Shaping a nanobody against Pseudomonas Immunity protein 50

The starting design is a nanobody modelled with all three of its binding loops against Immunity protein 50 from Pseudomonas. Every structure and binding verdict here comes from computation, not experiment.

Target: MKHWNELDGSIFLSKIFSYPVEIGKIALFSFTIENDQPSISMDFDIPEFPDNLPEKWKSTEYNMCRTGITCNDIKDLKILNLPVHEVFTVQINRENDYFTFEAISDSASIKFNTKFISITEPTVYINGPDDYYFK

Starting nanobody: QVQLQESGGGLEQPGGSLRLSCATSGVTRPLVLMGWYRQAPGKQRELVATFIGGGSTKYADFVEGRFTISRDNAKNTVYLQMNGLRPEDTAVYYCHASPKLWAPDPGDQYWGQGTQVTVSS

Folding the sequences together gives this model.
């Protein structure tokens, strides 16, 4: 089982979470392909929330955590159905000289190989109304 | 392994007060949800109150300002102050915690054994 902490760019994630954060479920916000590198960028929410917040983020109202990945030197991209706003289960596997990426939901999938992968610095925000996940 | 231990339930008269406590131990991941559910006989378990993320709170509508959730991080304990108790508050009250706000796996939900609250008219 792999953690987001194992990716390049994870220093800040490792500071704001006192425990390793498992790679698992994401709520996909955006997915961007740049064809001429080629590269993929993804922004998504994770269901975990930081327990060691920086001083500037101290607010009783923050309830969501967003992060993302940047992937460079993409090969074998396959997208099944339009990846609309929904929950995906992510798996990332390290091969000898590249990574395999899979995100699978009930209705869609995103699969590719990438030579480089890094995590973006997480942010926190308010999803209002605050009972969004308790309807 | 994560353990949640409730205390403070009991028998009370209408209009009375109780304070429930839930001590946590064995936490290996940051908890994003920490709070209280209840289940009356023949009814489904329902949210009472919970902390969310950095300290946001959510109360069920039936609480109507009568209950207050609080925490003591030094003791790893969450509390439910229950005032203005009514017979319909009679239920088993469960402490609940999760490291995930949404889409939890079965092993991502932690429950106490429950404490009985009885409000007799």
């Amino acid at each position: 089982m792999k953690h987001w902490n194992e990716l390049d760019g994870s220093i800040f994630l490792s500071k704001i979470f006192s425990y390793p954060v498992e790679i698992g479920k994401i709520a996909l916000f955006s997915f961007t392909i740049e064809n001429d590198q080629p590269s993929i960028s993804m922004d998504f929410d994770i269901p975990e929330f930081p327990d060691n917040l920086p001083e500037k983020w101290k607010s009783t109202e923050y309830n969501m955590c967003r992060t993302g990945i940047t992937c460079n030197d993409i090969k074998d991209l396959k997208i099944l159905n339009l990846p609309v706003h929904e929950v995906f289960t992510v798996q990332i596997n390290r091969e000898n000289d590249y990574f395999t990426f899979e995100a699978i939901s009930d209705s869609a999938s995103i699969k590719f190989n990438t030579k480089f992968i890094s995590i973006t610095e997480p942010t926190v925000y308010i999803n209002g109304p605050d009972d969004y996940y308790f309807k | 392994q994560v353990q949640l231990q409730e205390s403070g339930g009991g028998l009370e008269q209408p209009g009375g007060s109780l304070r429930l406590s839930c001590a946590t131990s064995g936490v290996t991941r940051p908890l994003v949800l920490m709070g209280w559910y209840r289940q009356a006989p023949g009814k489904q378990r329902e949210l009472v109150a919970t902390f969310i993320g950095g300290g946001s709170t959510k109360y069920a509508d039936f609480v109507e300002g009568r209950f207050t959730i609080s925490r003591d991080n030094a003791k790893n304990t969450v509390y439910l102050q229950m005032n203005g108790l009514r017979p319909e508050d009679t239920a088993v009250y469960y402490c609940h915690a999760s490291p995930k706000l949404w889409a939890p796996d079965p092993g991502d939900q932690y429950w106490g054994q429950g404490t009985q609250v009885t409000v007799s008219s």

Numbering runs sequentially along each chain. In CDR3, Trp102 lies among the target's Lys25, Ile26, Ala27, Asp45, Ile46, Pro47, Val87 and Tyr133. CDR1 meets the target's Tyr19, Phe49 and Asp51, while CDR2 reaches its Glu61 and Phe134. Each variant is compared with the template, the best design so far.

What happens when CDR3 takes K100G and W102N? The variant ranks far worse and has no reliable pose. Lys100 had rested on the target's Pro47, and Trp102 covered a broad, partly hydrophobic patch. Glycine and a small amide probably cannot fill that space.

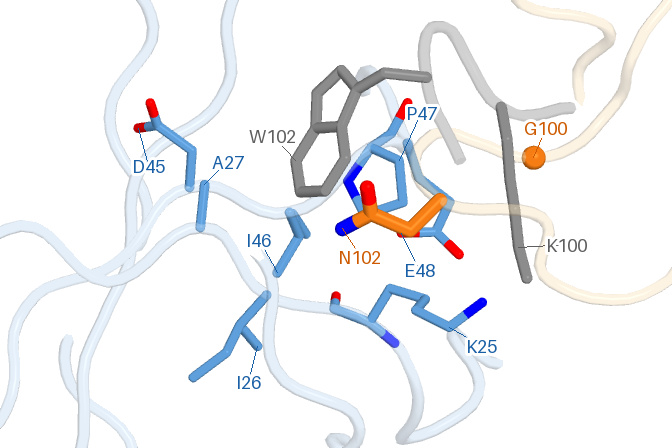
K100G and W102N, laid onto the earlier pose near the target's Lys25, Ile46 and Pro47, with old side chains gray, new ones orange and target residues blue. These views use one predicted model apiece and draw its polar contacts as dashes; the text goes by what most predictions agree on, which may be fewer bonds.

How do G53D and G54L fare in CDR2? They score below the template, without a dependable pose. Both glycines only graze the target's Phe49 and Tyr62, so the trouble may lie in crowding or loop shape.

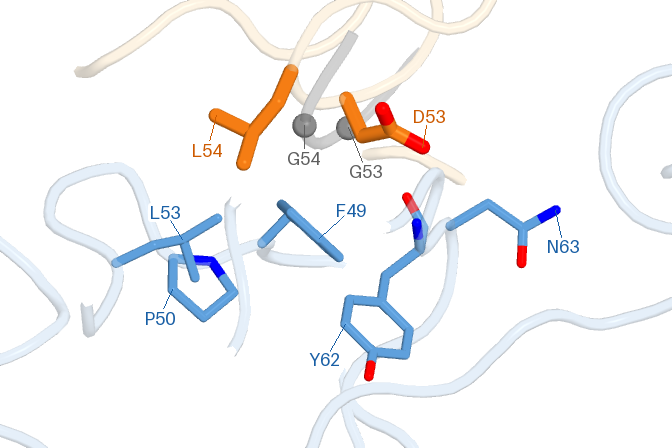
G53D and G54L beside the target's Phe49, Leu53 and Tyr62.

What about L33F with L101G? This variant is expected to be a weaker binder, and its placement is uncertain. Leu33 had touched the target's Phe134, while Leu101 leaned on Tyr133 and hydrogen-bonded to Pro47, backbone to backbone. Glycine may loosen that arrangement, or phenylalanine may crowd its site.

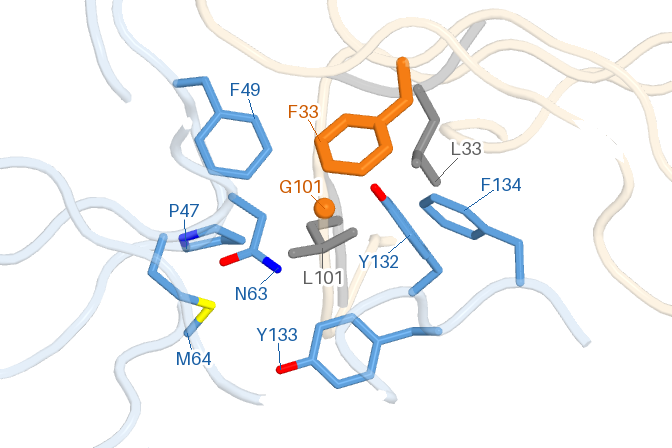
L33F and L101G near the target's Pro47, Tyr133 and Phe134.

And L101V alone? It ranks higher and becomes the template. Valine keeps the backbone bond and rests against the target's Pro47 instead of Tyr133. Its short, branched side chain may suit the extended backbone that such pairing favors.

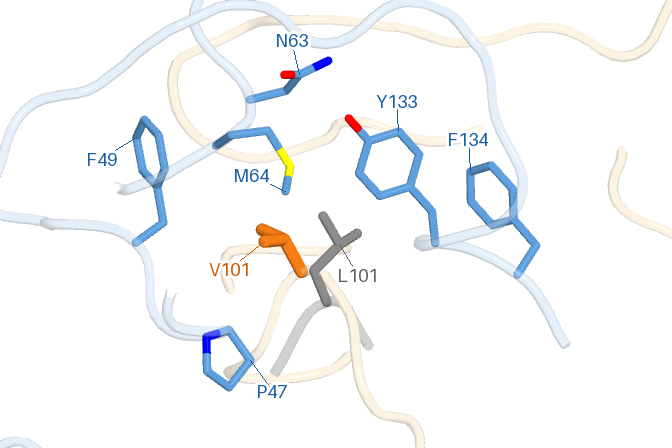
L101V with the target's Pro47, Phe49 and Tyr133.

What do S56N and Q109E bring? The pair is inferior by the score. Ser56, which in this template lies against the target's Asn63, gives way to an asparagine bonded to the backbone of Tyr62. Binder position 109 makes no lasting contact either way. Lost packing may outweigh the new bond, as the binder's Thr50 leaves Phe134 and its Ile52 leaves Asn63.

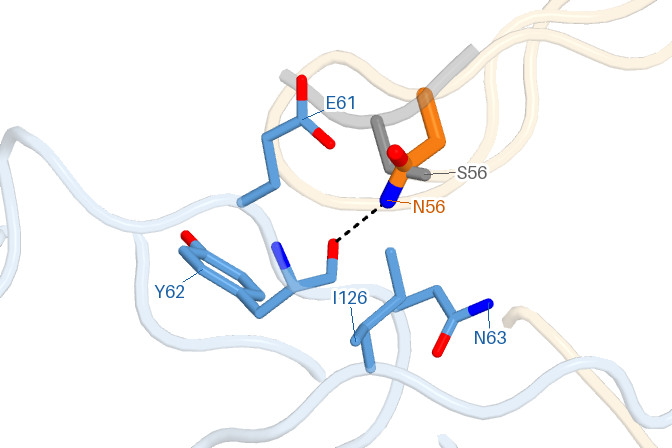
S56N near the target's Glu61, Tyr62 and Asn63.

How does CDR2 respond to G53P and G54D? The variant ranks far lower, and no convincing pose emerges. The template's Gly54 shares a backbone hydrogen bond with the target's Tyr62, which a rigid proline next door could disturb. Both variants that replace Gly53 fare poorly, though both also change Gly54.

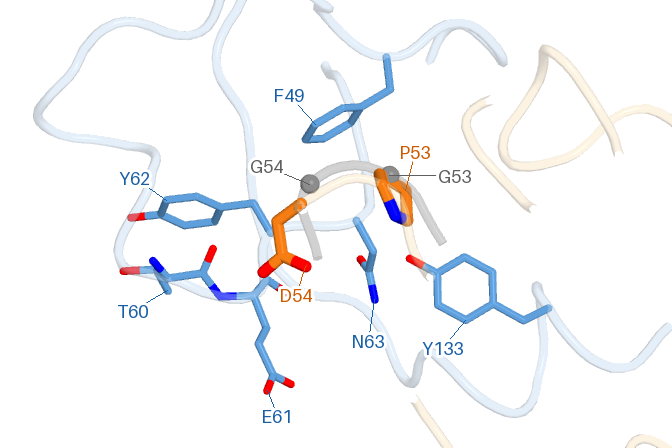
G53P and G54D near the target's Phe49 and Tyr62.

Where do I52Y and V101L leave things? They score below the template. Ile52 had touched the target's Asn63 and Phe134, but tyrosine keeps only Asn63, and the binder's Trp102 loses a hydrogen bond to the Ile46 backbone. Returning to Leu101 also undoes the earlier gain, so the tyrosine's share is unclear.

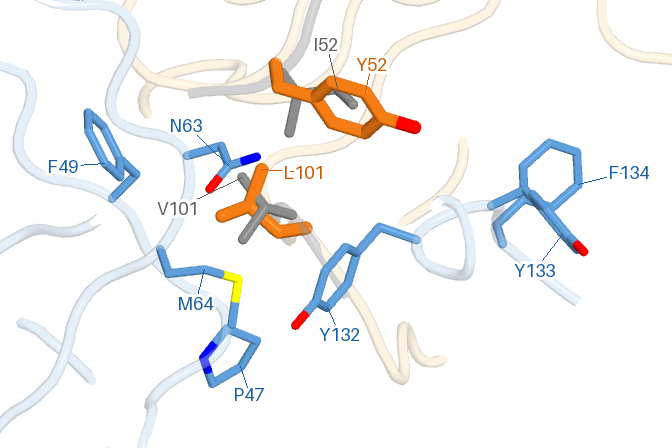
I52Y and V101L near the target's Pro47, Asn63 and Phe134.

What does W102L do? The variant is expected to be a weaker binder. Leucine still reaches the target's Ile26, Ala27, Ile46 and Pro47, but gives up Lys25, Asp45, Met64, Val87 and the Ile46 hydrogen bond. A new backbone bond to the target's Tyr133 and a salt bridge from the binder's Lys100 to Glu22 apparently cannot make up for the missing ring.

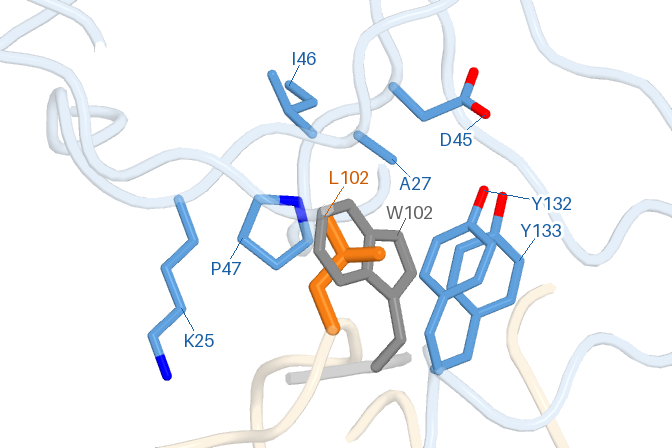
W102L among the target's Lys25, Asp45, Ile46 and Pro47.

How do S56I and P104S compare? They rank worse. Ile56 extends serine's reach from the target's Asn63 to Glu61 and Tyr62, while binder position 104 has no lasting contact before or after. However, the binder's Ile52 loses Asn63 and its Trp102 loses Met64. Removing the proline might also loosen CDR3, but the contacts do not settle the cause.

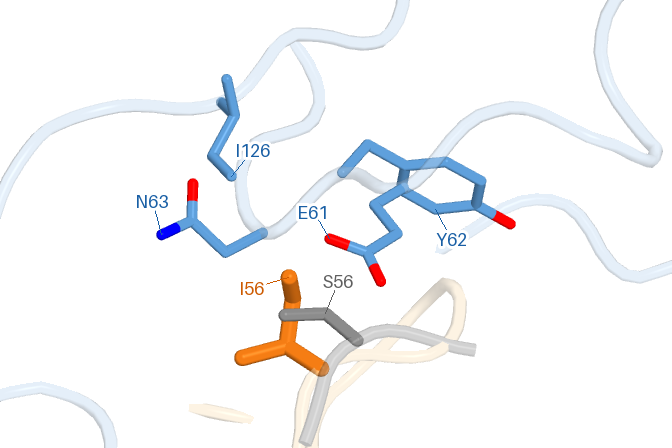
S56I beside the target's Glu61, Tyr62 and Asn63.

What follows from V101P? It scores far below the template and yields no trustworthy pose. Proline lacks a backbone NH and restricts the chain's shape, either of which could break Val101's pairing with the target's Pro47.

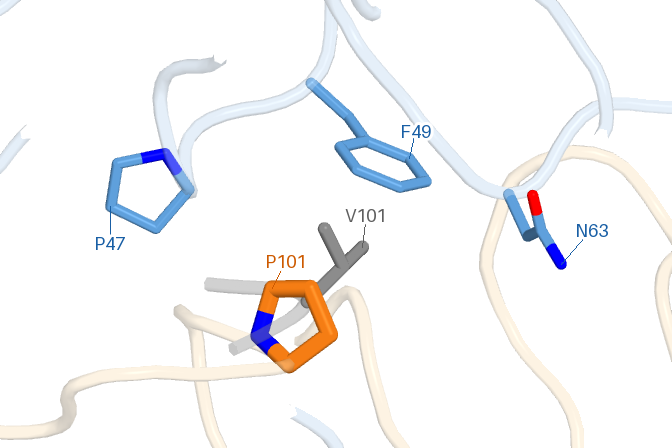
V101P beside the target's Pro47 and Phe49.

And S56T together with W102F? The variant ranks about level, so the template stays. Threonine touches the target's Asn63 as serine did. Phenylalanine loses the Ile46 hydrogen bond but keeps the target's Asp45, Met64 and Val87, which leucine gave up. This suggests that a broad aromatic face matters more than that bond.

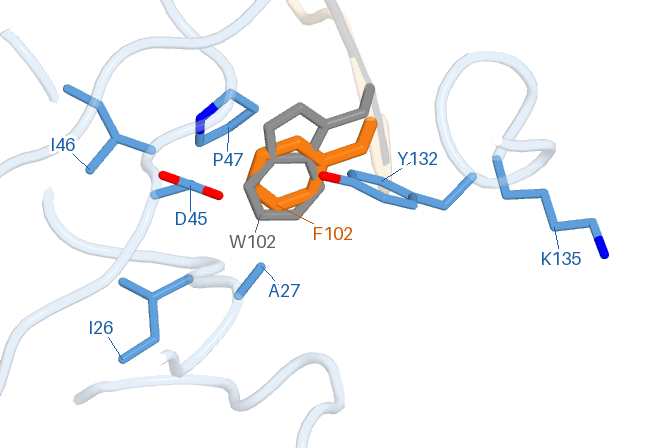
W102F among the target's Ile26, Asp45, Ile46 and Pro47.

What comes of T50L and S56Y? The pair is superior by the score, and both replacements are carried forward. Leu50 meets the target's Phe134, as threonine did, with a more hydrophobic side chain. Tyr56 spreads beyond the target's Asn63 to Glu61 and Ile126. The added coverage plausibly outweighs the loss of the binder's Gly54 bond to Tyr62, though neither replacement is tested alone.

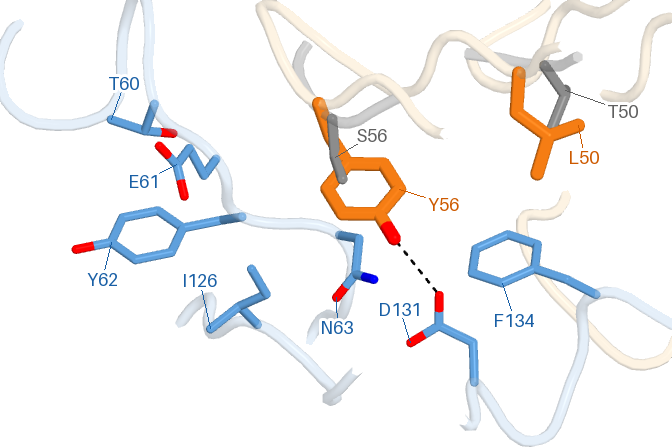
T50L and S56Y near the target's Glu61, Asn63, Ile126 and Phe134.

How does K100W perform? It ranks lower. Tryptophan keeps lysine's contact with the target's Pro47 and adds Glu48, but the binder's Asp105 loses its salt bridge to Lys25. The bulky ring may shift the loop, and it removes a positive charge near an acidic residue.

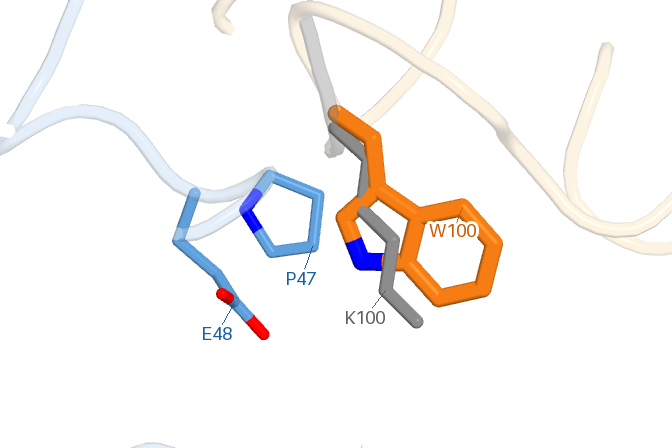
K100W beside the target's Pro47 and Glu48.

What is the effect of L50N and Y56Q? This variant is expected to be a much weaker binder. Asn50 lets go of the target's Phe134, and Gln56 hydrogen-bonds to Asn63 but abandons Glu61 and Ile126. Even with the binder's Gly54 bond restored, polar amides seem poor substitutes for the lost packing.

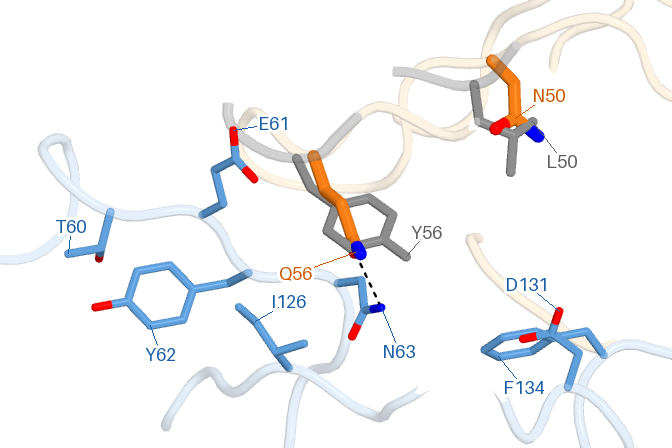
L50N and Y56Q near the target's Asn63, Ile126 and Phe134.

What about G54Y with A103D? The variant ranks better and becomes the template. Where glycine hardly met the target, Tyr54 nestles against its Phe49, Leu53, Lys58 and Tyr62 and regains the Tyr62 backbone bond. Asp103 forms a salt bridge with the target's Lys25, replacing a hydrogen bond from alanine's backbone. Either change could explain the gain, which comes despite the binder's Leu50 leaving Phe134.

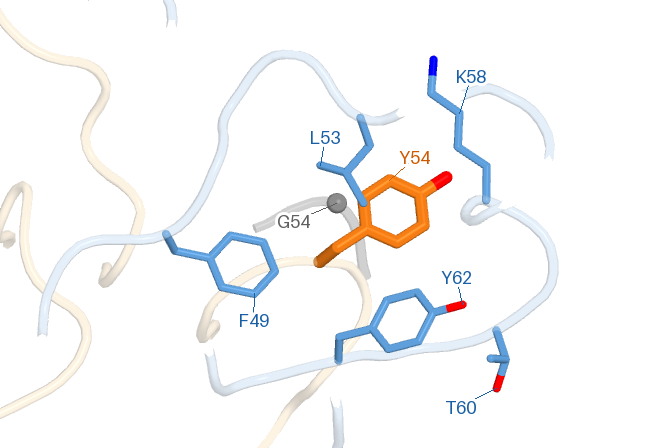
G54Y among the target's Phe49, Leu53, Lys58 and Tyr62.

How do P30H and Y54R turn out? They score far below the template. His30 keeps proline's contact with the target's Asp51 but loses Tyr19. Arg54 adds a hydrogen bond to the backbone of the target's Lys58, yet loses Phe49. Both give up packing against an aromatic ring, a likely reason for the drop.

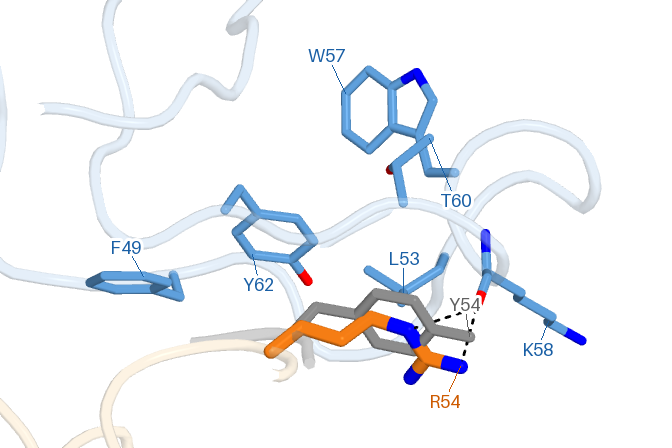
Y54R among the target's Phe49, Leu53, Lys58 and Tyr62.

The best design overall carries T50L, G54Y, S56Y, L101V and A103D. It ranks far better than the start, and its interface is predicted with confidence.

Final nanobody: QVQLQESGGGLEQPGGSLRLSCATSGVTRPLVLMGWYRQAPGKQRELVALFIGYGYTKYADFVEGRFTISRDNAKNTVYLQMNGLRPEDTAVYYCHASPKVWDPDPGDQYWGQGTQVTVSS

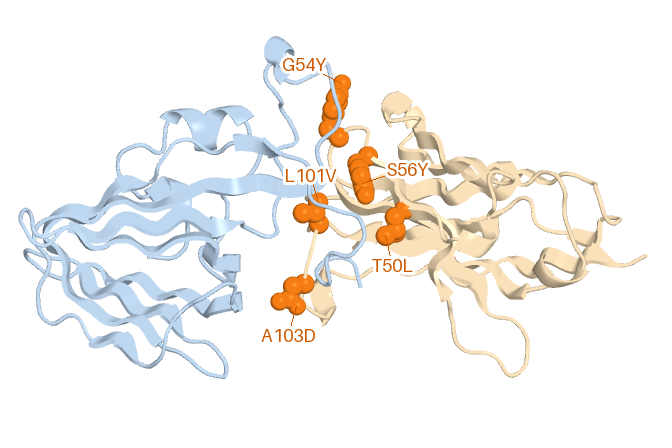
The final complex, with the target pale blue, the binder pale orange and side chains that differ from the start as orange spheres.

In CDR3, the predictions favor a large aromatic at binder position 102, over the target's Ile26, Ala27, Ile46 and Pro47. They favor valine at 101, paired with the Pro47 backbone, and lysine over tryptophan at 100. Aspartate at 103 complements the target's Lys25.

In CDR2, they favor tyrosine at 54, against the target's Phe49 and Tyr62, and at 56, across its Glu61, Asn63 and Ile126. The best design also has leucine at 50 and keeps Pro30, Ile52 and Gly53, although the evidence for all these comes from paired replacements. The predictions argue against proline at 101, smaller nonaromatic residues at 102, and trading broad packing for an extra hydrogen bond.